The target is bacterial ribosomal RNA small subunit methyltransferase A.

Target sequence: MAQERSSPSESLVPSQHDTPKESLGALLRRYGLHARKALGQHFLSDPGLLDKIVAAAELSPEVSVLEIGAGPGLLTRRLAAVARHVVAVELDGGFVALLRRELAHLANVTVVHGDILKLDVPTLIDAPYAVVANLPYYITSAVLRHLLQCVPSPFRLVLTVQREVAQRIVAAPGQLSLLAVSVQFYGQAYIVMRIPAGAFVPPPQVDSAVLRIDTYEQPPVDVPSPEDFFRVVRAGFSQRRKQLHNVLSAGLGLSAKQAAALLSEAGIAPSRRAETLSLAEWAALTRALARLQLPSS

Starting minibinder sequence: DDDDEAYDAPGVWVDDDLKAMILRNMKAQVERDGLSKDEVRELLREFSRYVVGGINVYDLDQLAPDVQAELRRLLSFL

The predicted pose of the binder on its target:
């Protein structure tokens, strides 16, 4: 009945498993490194925030992690303590050298020098795997598309991104965007927490958010193919603030009569705007296009 | 120039509102951080490659008017 815990000596080490021995600034000076603003390098060193990011990933010793933009390895160390294996991808050769030296004692960490967008992720890491990343704003959509379309895809992503980008991704019908629909087709997305700009070194221009995406095994809606779905959705978002019948006519190369027939078949009022449609409504449009044998170019 | 882009379609997940937001953020970065003209050119290459799928950003006619307006603001630093 009574369970005795092991000797507390092994567990008396502070819960900060990279107890501060050296500031981030001192570490970077030892390697002659600086954050390079043109590469979007903003480092998060607050132990409490790093611990919360790791907790948000809900990792276990049975899953691997792909870390993108590992930088000085502060998050990498924490990931390695809880995951089966960590593949840390870093573009900056100076930080690659730092990572290989400082993390050499971690048997479950692999450092990859490369551009994530040029890497074939399934060749680097065994499924099941999660992704953890701190992404520059301007590449976030490209990285998400690259990762979410991998086979096998990650079962979870925990991404620190610009707050407005995270807000776009998690938006509901009424405020959907092409990016939101595209991401939500692959997984359930929500914001775990905000991170103020001042928590980074150097600070970025705006606040960040930690976005979590739990990926689906299959699309959450019934469509003939993902390619057909995205063709219709891209058409719908092709022009700002236009009624749906106009943008579908223009974006799919349909006459006004054909666009009206498409919307009628899907049960969608032609005056609706793209940001108001749910994923189910986009799927209904996609199925209607196929049933009516309308041009899809 | 390295043209081994692995992306199959230009800007498939990026609508005009997002393009404009990215350009505003790049402009804010240029102003705040005092980026050099070469660094501004690098941001423009990143925009062309990853945001609009290789559209030449100096050919403004290919972009929606509000995106053009934001891009002109960024170009003003060159």
């Amino acid at each position: 009945m009574a369970q005795e815990r092991s000797s507390p000596s092994e567990s008396l080490v502070p819960s900060q498993h990279d107890t501060p021995k050296e500031s981030l600034g001192a570490l970077l000076r030892r390697y002659g490194l600086h954050a390079r603003k043109a590469l979007g390098q903003h480092f998060l060193s607050d132990p409490g925030l790093l611990d919360k990011i790791v907790a948000a990933a809900e990792l276990s010793p049975e899953v691997s992690v792909l870390e993108i933009g590992a930088g000085p390895g502060l998050l990498t160390r924490r990931l390695a303590a809880v995951a089966r294996h960590v593949v840390a991808v870093e573009l900056d050769g100076g930080f690659v050298a730092l990572l290989r030296r400082e993390l050499a004692h971690l048997a479950n960490v692999t450092v990859v020098h490369g551009d994530i967008l040029k890497l074939d992720v399934p060749t680097l890491i065994d499924a099941p795997y999660a992704v953890v990343a701190n992404l520059p704003y301007y590449i976030t959509s490209a990285v998400l598309r690259h990762l979410l379309q991998c086979v096998p895809s990650p079962f979870r992503l925990v991404l620190t991104v610009q707050r407005e980008v995270a807000q776009r991704i998690v938006a509901a019908p009424g405020q959907l965007s092409l990016l939101a629909v595209s991401v939500q087709f692959y997984g359930q997305a929500y914001i775990v927490m905000r991170i103020p700009a001042g928590a980074f070194v150097p600070p970025p221009q705006v606040d960040s958010a930690v976005l979590r995406i739990d990926t689906y095994e299959q699309p959450p809606v019934d469509v003939p193919s993902p390619e057909d779905f995205f063709r219709v959705v891209r058409a719908g978002f092709s022009q700002r603030r236009k009624q749906l019948h106009n943008v579908l006519s223009a974006g799919l190369g349909l006459s006004a009569k054909q666009a009206a027939a498409l919307l009628s078949e899907a049960g969608i009022a032609p005056s609706r705007r793209a940001e108001t449609l749910s994923l189910a409504e986009w799927a209904a449009l996609t199925r209607a296009l196929a049933r009516l044998q309308l041009p899809s170019s | 120039d390295d043209d081994d882009e692995a992306y199959d379609a230009p800007g498939v997940w990026v609508d005009d509102d997002l393009k404009a937001m990215i350009l505003r953020n790049m402009k804010a970065q240029v102003e705040r951080d005092g980026l050099s003209k070469d660094e501004v050119r690098e941001l423009l290459r990143e925009f062309s490659r990853y945001v609009v799928g290789g559209i030449n950003v100096y050919d403004l006619d290919q972009l929606a008017p509000d995106v053009q307006a934001e891009l002109r603001r960024l170009l003003s630093f060159l």

All structures and binding outcomes here are computed predictions, not measurements.

How do three binder substitutions, W to V at position 13, M to W at position 21 and R to V at position 32, affect binding? Predicted strength falls sharply, so the starting design remains the incumbent, the best so far. Originally, loop residue W13 nestles among target side chains including L144, L148, V183 and F230. In helix 2, M21 meets the target's E164 and R168, and R32 hydrogen-bonds to its backbone at P203 and P204. The variant cannot be placed reliably. Valine may underfill the tryptophan's pocket, but no substitution is tested alone.

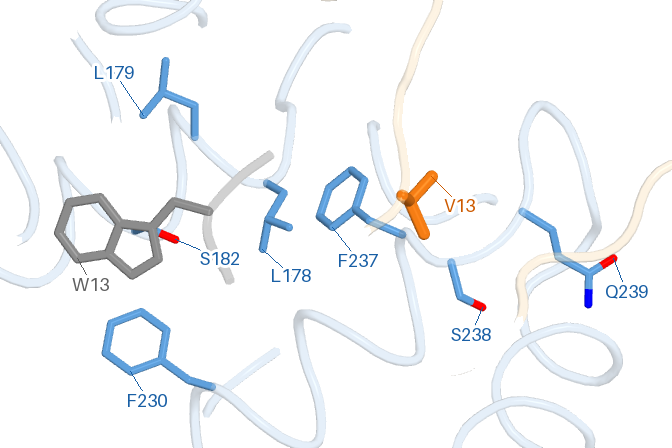
W to V at position 13, overlaid on the earlier pose, with the old side chain gray, the new orange, and target residues including L179 and F230 blue. These views use one predicted model apiece and draw its polar contacts as dashes; only those that persist from model to model count as bonds in the text.

Is binding tighter, looser or the same with D to S at position 15? Looser, the model predicts. In the binder's loop, D15 rests against the target's L178 and hydrogen-bonds to its backbone, whereas serine only grazes L178 and F237. Neighboring contacts also shift, suggesting that aspartate positions this loop.

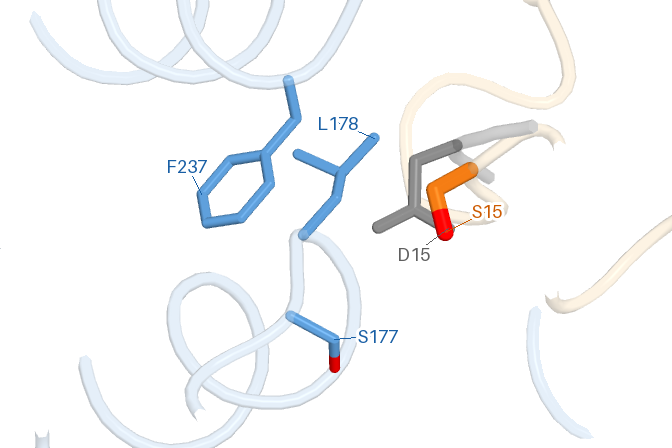
D to S at position 15, with target S177, L178 and F237.

Does binding drop with L to F at position 18, I to K at position 22 and N to D at position 25? No, it is predicted to hold steady, and the incumbent stays. Along helix 2, F18 adds target S141 and V165 to leucine's contact with L179. K22 trades packing against target Y137 and Y138 for hydrogen bonds, while D25 keeps the bond to Q162 but leaves Y137. Gains and losses may cancel.

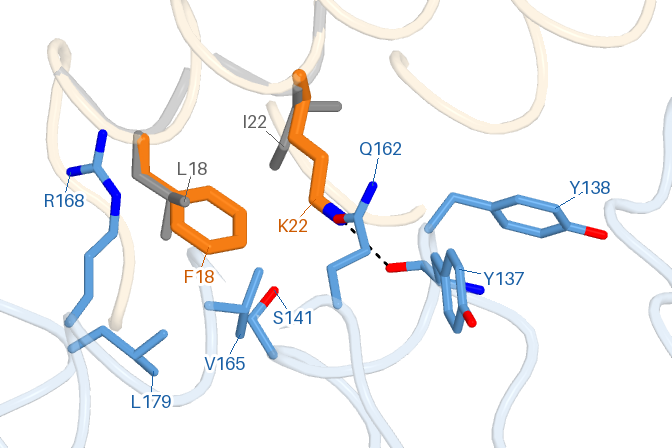
L to F at position 18 and I to K at position 22, with target Y137, Q162 and L179.

Would D to I at position 17 and D to Y at position 33 hurt the binder's grip? Yes, modelled binding weakens greatly. In helix 2, D17 forms a salt bridge with the target's R240, and D33 lies against its K37. The variant has no dependable pose, leaving the cause unresolved.

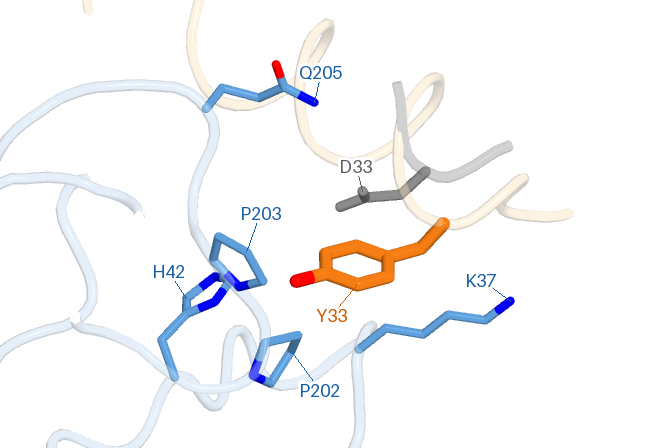
D to Y at position 33, with target K37, H42 and P203.

Is A to V at position 20 likely to strengthen binding? Yes, the prediction improves, and this variant becomes the incumbent. The helix 2 alanine has no lasting target contact, and valine merely brushes the target's R240, which hardly explains the gain.

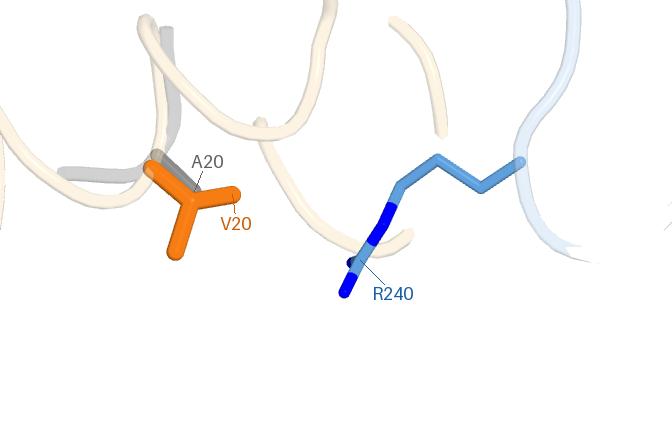
A to V at position 20, with target R240.

What does A to E at position 6 do to binding strength? Predicted strength is essentially unaffected, so alanine stays. This helix 1 position goes from skimming the target's R145 to skimming its R234, with no salt bridge forming.

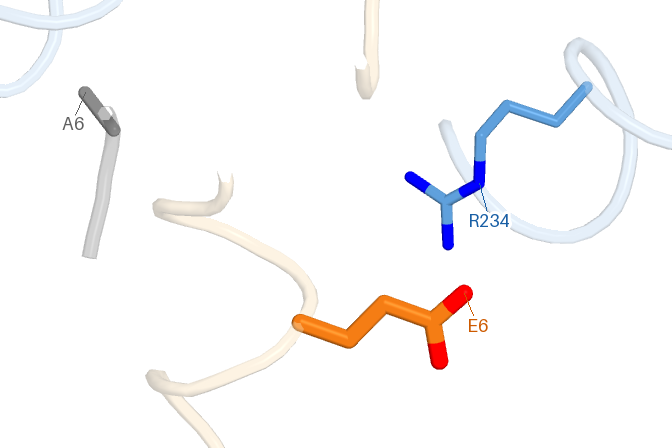
A to E at position 6, with target R234 and the old binder overlaid on the new pose.

Does L to D at position 18 give tighter, looser or similar binding? Looser, by prediction. Leucine packs against the target's L179, while aspartate instead pairs with its R168. The salt bridge apparently cannot repay the lost hydrophobic contact, perhaps because stripping water from a charge is costly.

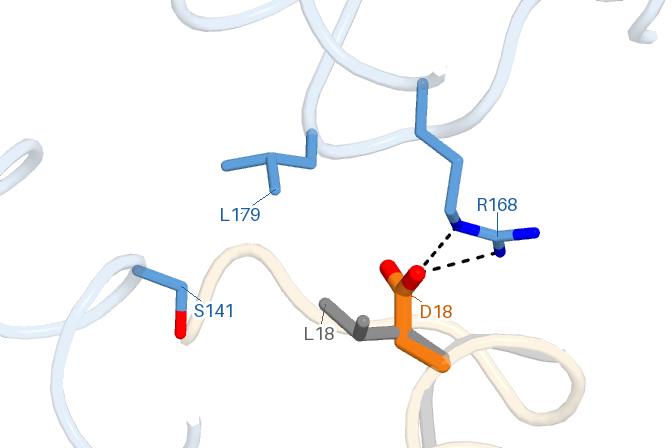
L to D at position 18, with target S141, R168 and L179.

With E to Q at position 5 and E to L at position 46, does binding drop? No, computed binding climbs, and both substitutions join the incumbent. Position 5 has no steady target contact either way. In helix 3, L46 keeps glutamate's contact with target Y138 and adds L39. Leucine plausibly suits these nonpolar neighbors, though this step does not isolate it.

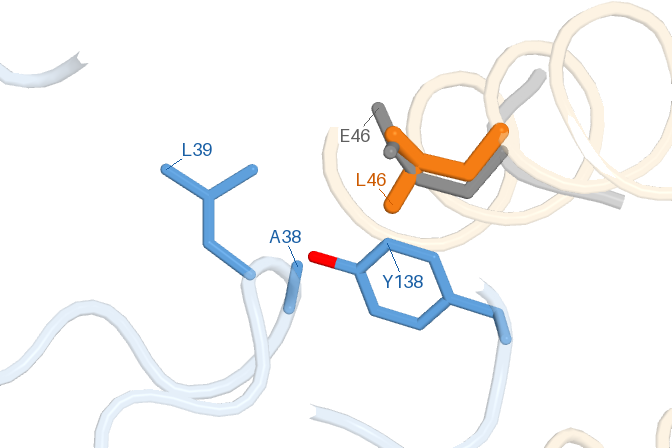
E to L at position 46, with target A38, L39 and Y138.

Would V to E at position 14, R to M at position 32 and L to Y at position 35 hurt the grip? Yes, they are expected to weaken it. Two loop positions with little previous contact gain hydrogen bonds, E14 to target S141 and Y35 to the backbone of target K37. However, M32 lacks arginine's bond to target P204, and helix 2 loses packing against target Y137. Those losses may outweigh the gains.

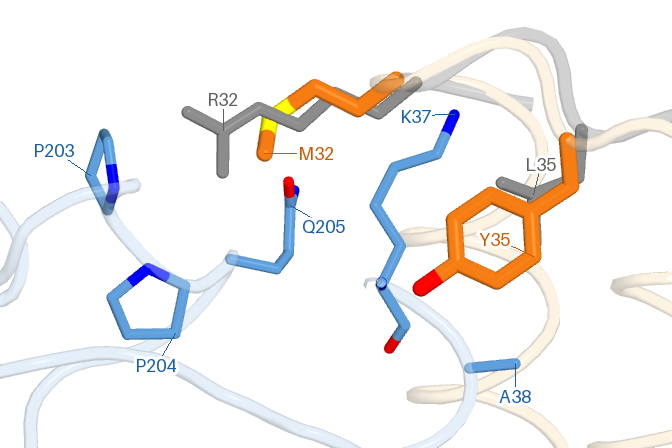
R to M at position 32 and L to Y at position 35, with target K37, P204 and Q205.

Are Y to F at position 7, V to S at position 12 and L to F at position 63 likely to strengthen binding? Yes, according to the model, and all three carry forward. In helix 1, Y7 touches target L117, whereas F7 sits among Q149, P226, E227 and F230. S12 gives up valine's packing against target R145 but adds a hydrogen bond from its backbone to R234. Position 63 stays off the interface. The relocated ring may help, but the credit belongs to the set.

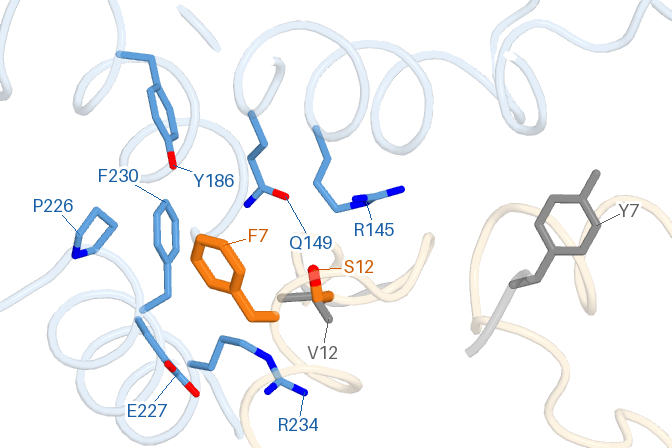
Y to F at position 7 and V to S at position 12, with target F230 and R234 and the old binder overlaid on the new pose.

What is the impact of D to E at position 8? Predicted binding is about the same, so the incumbent stands. Both helix 1 residues hydrogen-bond to target R145 through their backbone, which probably makes side-chain length unimportant.

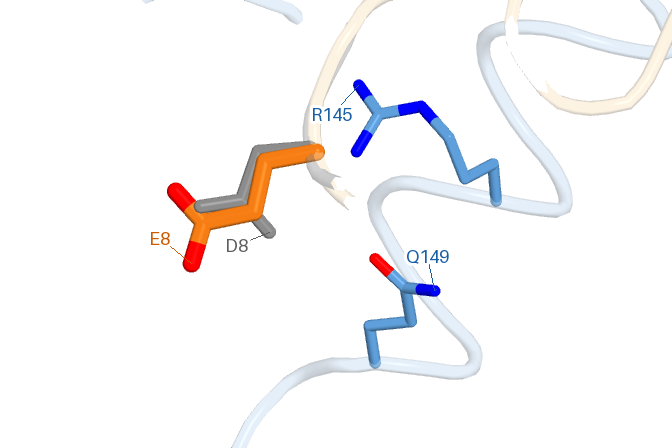
D to E at position 8, with target R145 and Q149.

Is binding tighter, looser or the same with D to N at position 8, N to M at position 25 and A to E at position 28? Much the same in the model, and none is kept. N8 preserves the backbone bond to target R145. M25 loses the bond to target Q162 but adds packing against E164 and a backbone bond to Q205, possibly offsetting the one that position 28 loses.

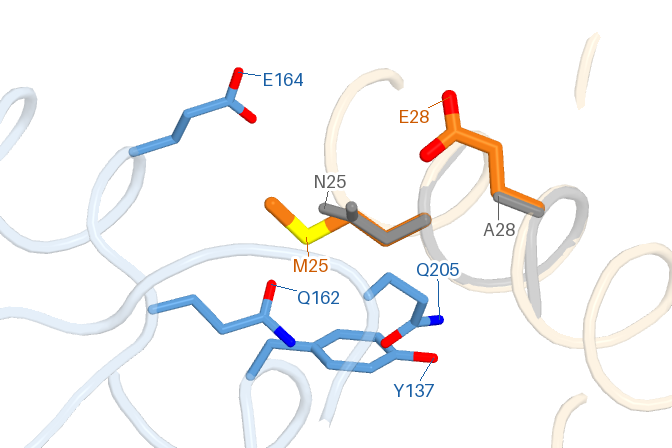
N to M at position 25 and A to E at position 28, with target Y137, Q162, E164 and Q205.

Does binding drop with D to Y at position 15, M to L at position 26 and Q to T at position 29? Yes, predicted binding drops steeply. Y15 lies against target L178 and F237 without aspartate's hydrogen bond. L26 retains contact with target Y137, but T29 loses glutamine's bonds to Y137 and the K37 backbone. Losing D15 again may contribute, although position 29 could matter too.

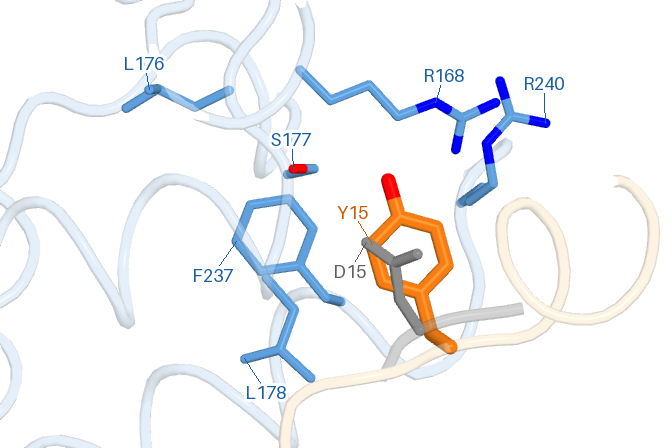
D to Y at position 15, with target L178, F237 and R240.

Would D to Q at position 8, A to W at position 9 and W to Q at position 13 hurt the grip? Yes, modelled binding weakens severely. Positions 8 and 9 lose their backbone bonds to target R145, though W9 packs against A142 and R145. Q13 contacts target R145 and R234 instead of filling the hydrophobic pocket. As in the first step, tryptophan's removal is a likely but unisolated cause.

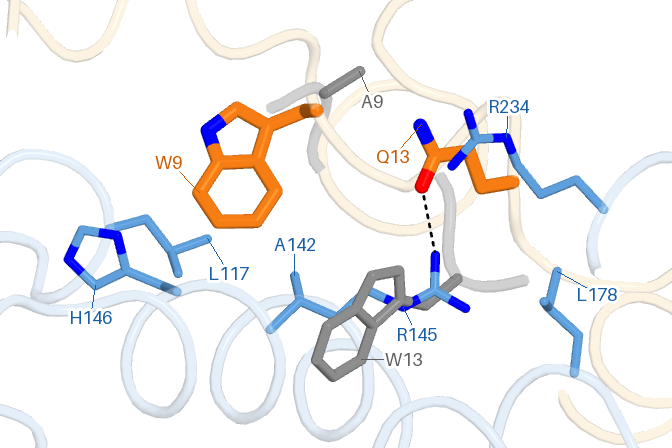
W to Q at position 13 and A to W at position 9, with target A142, R145 and R234 and the old binder overlaid on the new pose.

Is D to V at position 66 likely to strengthen binding? No, it is predicted to be neutral, and aspartate stays. In helix 4, D66 forms a salt bridge with target R240, which valine scarcely reaches. That bridge seems dispensable.

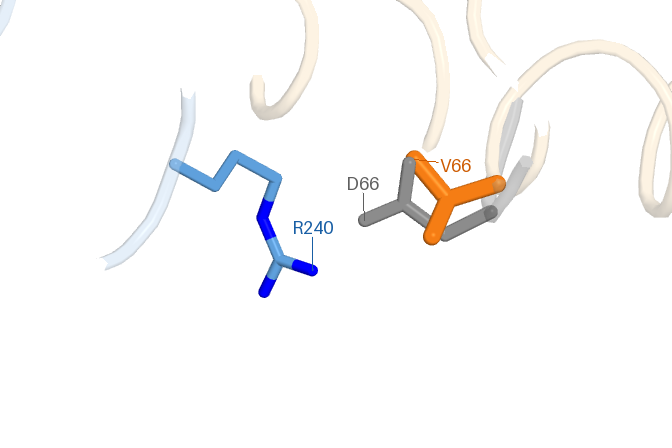
D to V at position 66, with target R240.

How does D to G at position 17 affect binding strength? Computed strength hardly changes, and the incumbent remains. Glycine gives up the salt bridge to target R240, leaving faint contact with R168 and R240. Losing this bridge alone therefore probably does not explain the fourth step.

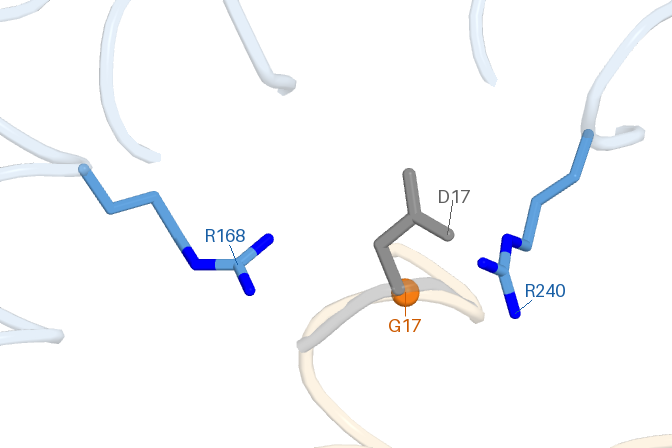
D to G at position 17, with target R168 and R240.

Is binding tighter, looser or the same with R to T at position 32? About the same, by prediction, so arginine stays. Threonine loses the bonds to the target's P203 and P204 backbone but still packs against Q205 and now hydrogen-bonds to it, which may compensate.

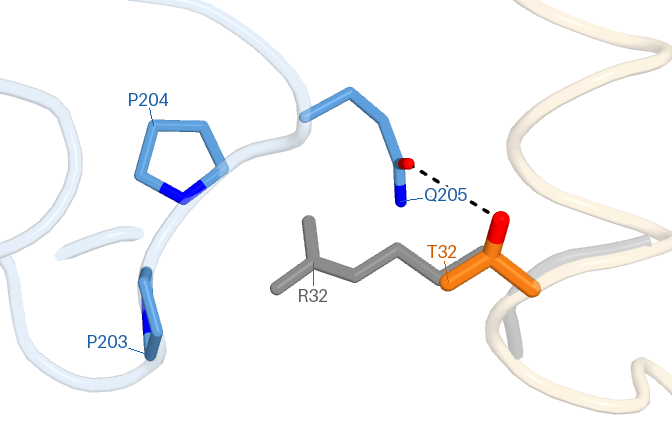
R to T at position 32, with target P203, P204 and Q205.

The best design comes from the tenth step and carries Q5, F7, S12, V20, L46 and F63. It is predicted to bind far better than the start, with a confidently modelled interface.

Final sequence: DDDDQAFDAPGSWVDDDLKVMILRNMKAQVERDGLSKDEVRELLRLFSRYVVGGINVYDLDQFAPDVQAELRRLLSFL

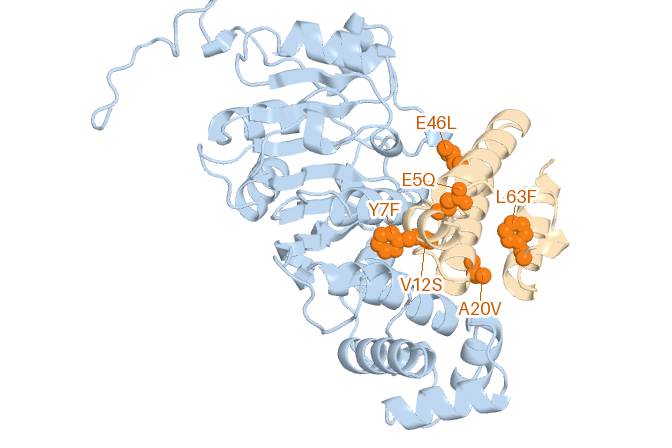
The final complex, with the target pale blue, the binder pale orange and side chains that differ from the start as orange spheres.

Against this target, the predictions favor a binder with tryptophan at position 13 to fill the hydrophobic pocket, aspartate at 15 to bond with the target's L178 backbone, and a nonpolar residue at 18 against its L179. They also favor valine at 20, for unclear reasons. Support for W13 comes from combined substitutions, as does support for F7 near target F230, S12 beside R234, Q29 bonding to Y137 and L46 against Y138. The binder's charges at 17, 32 and 66 each appear individually dispensable. Avoid small or polar replacements at 13, loss of the hydrogen bond at 15, and an acid at 18, even one that gains a salt bridge.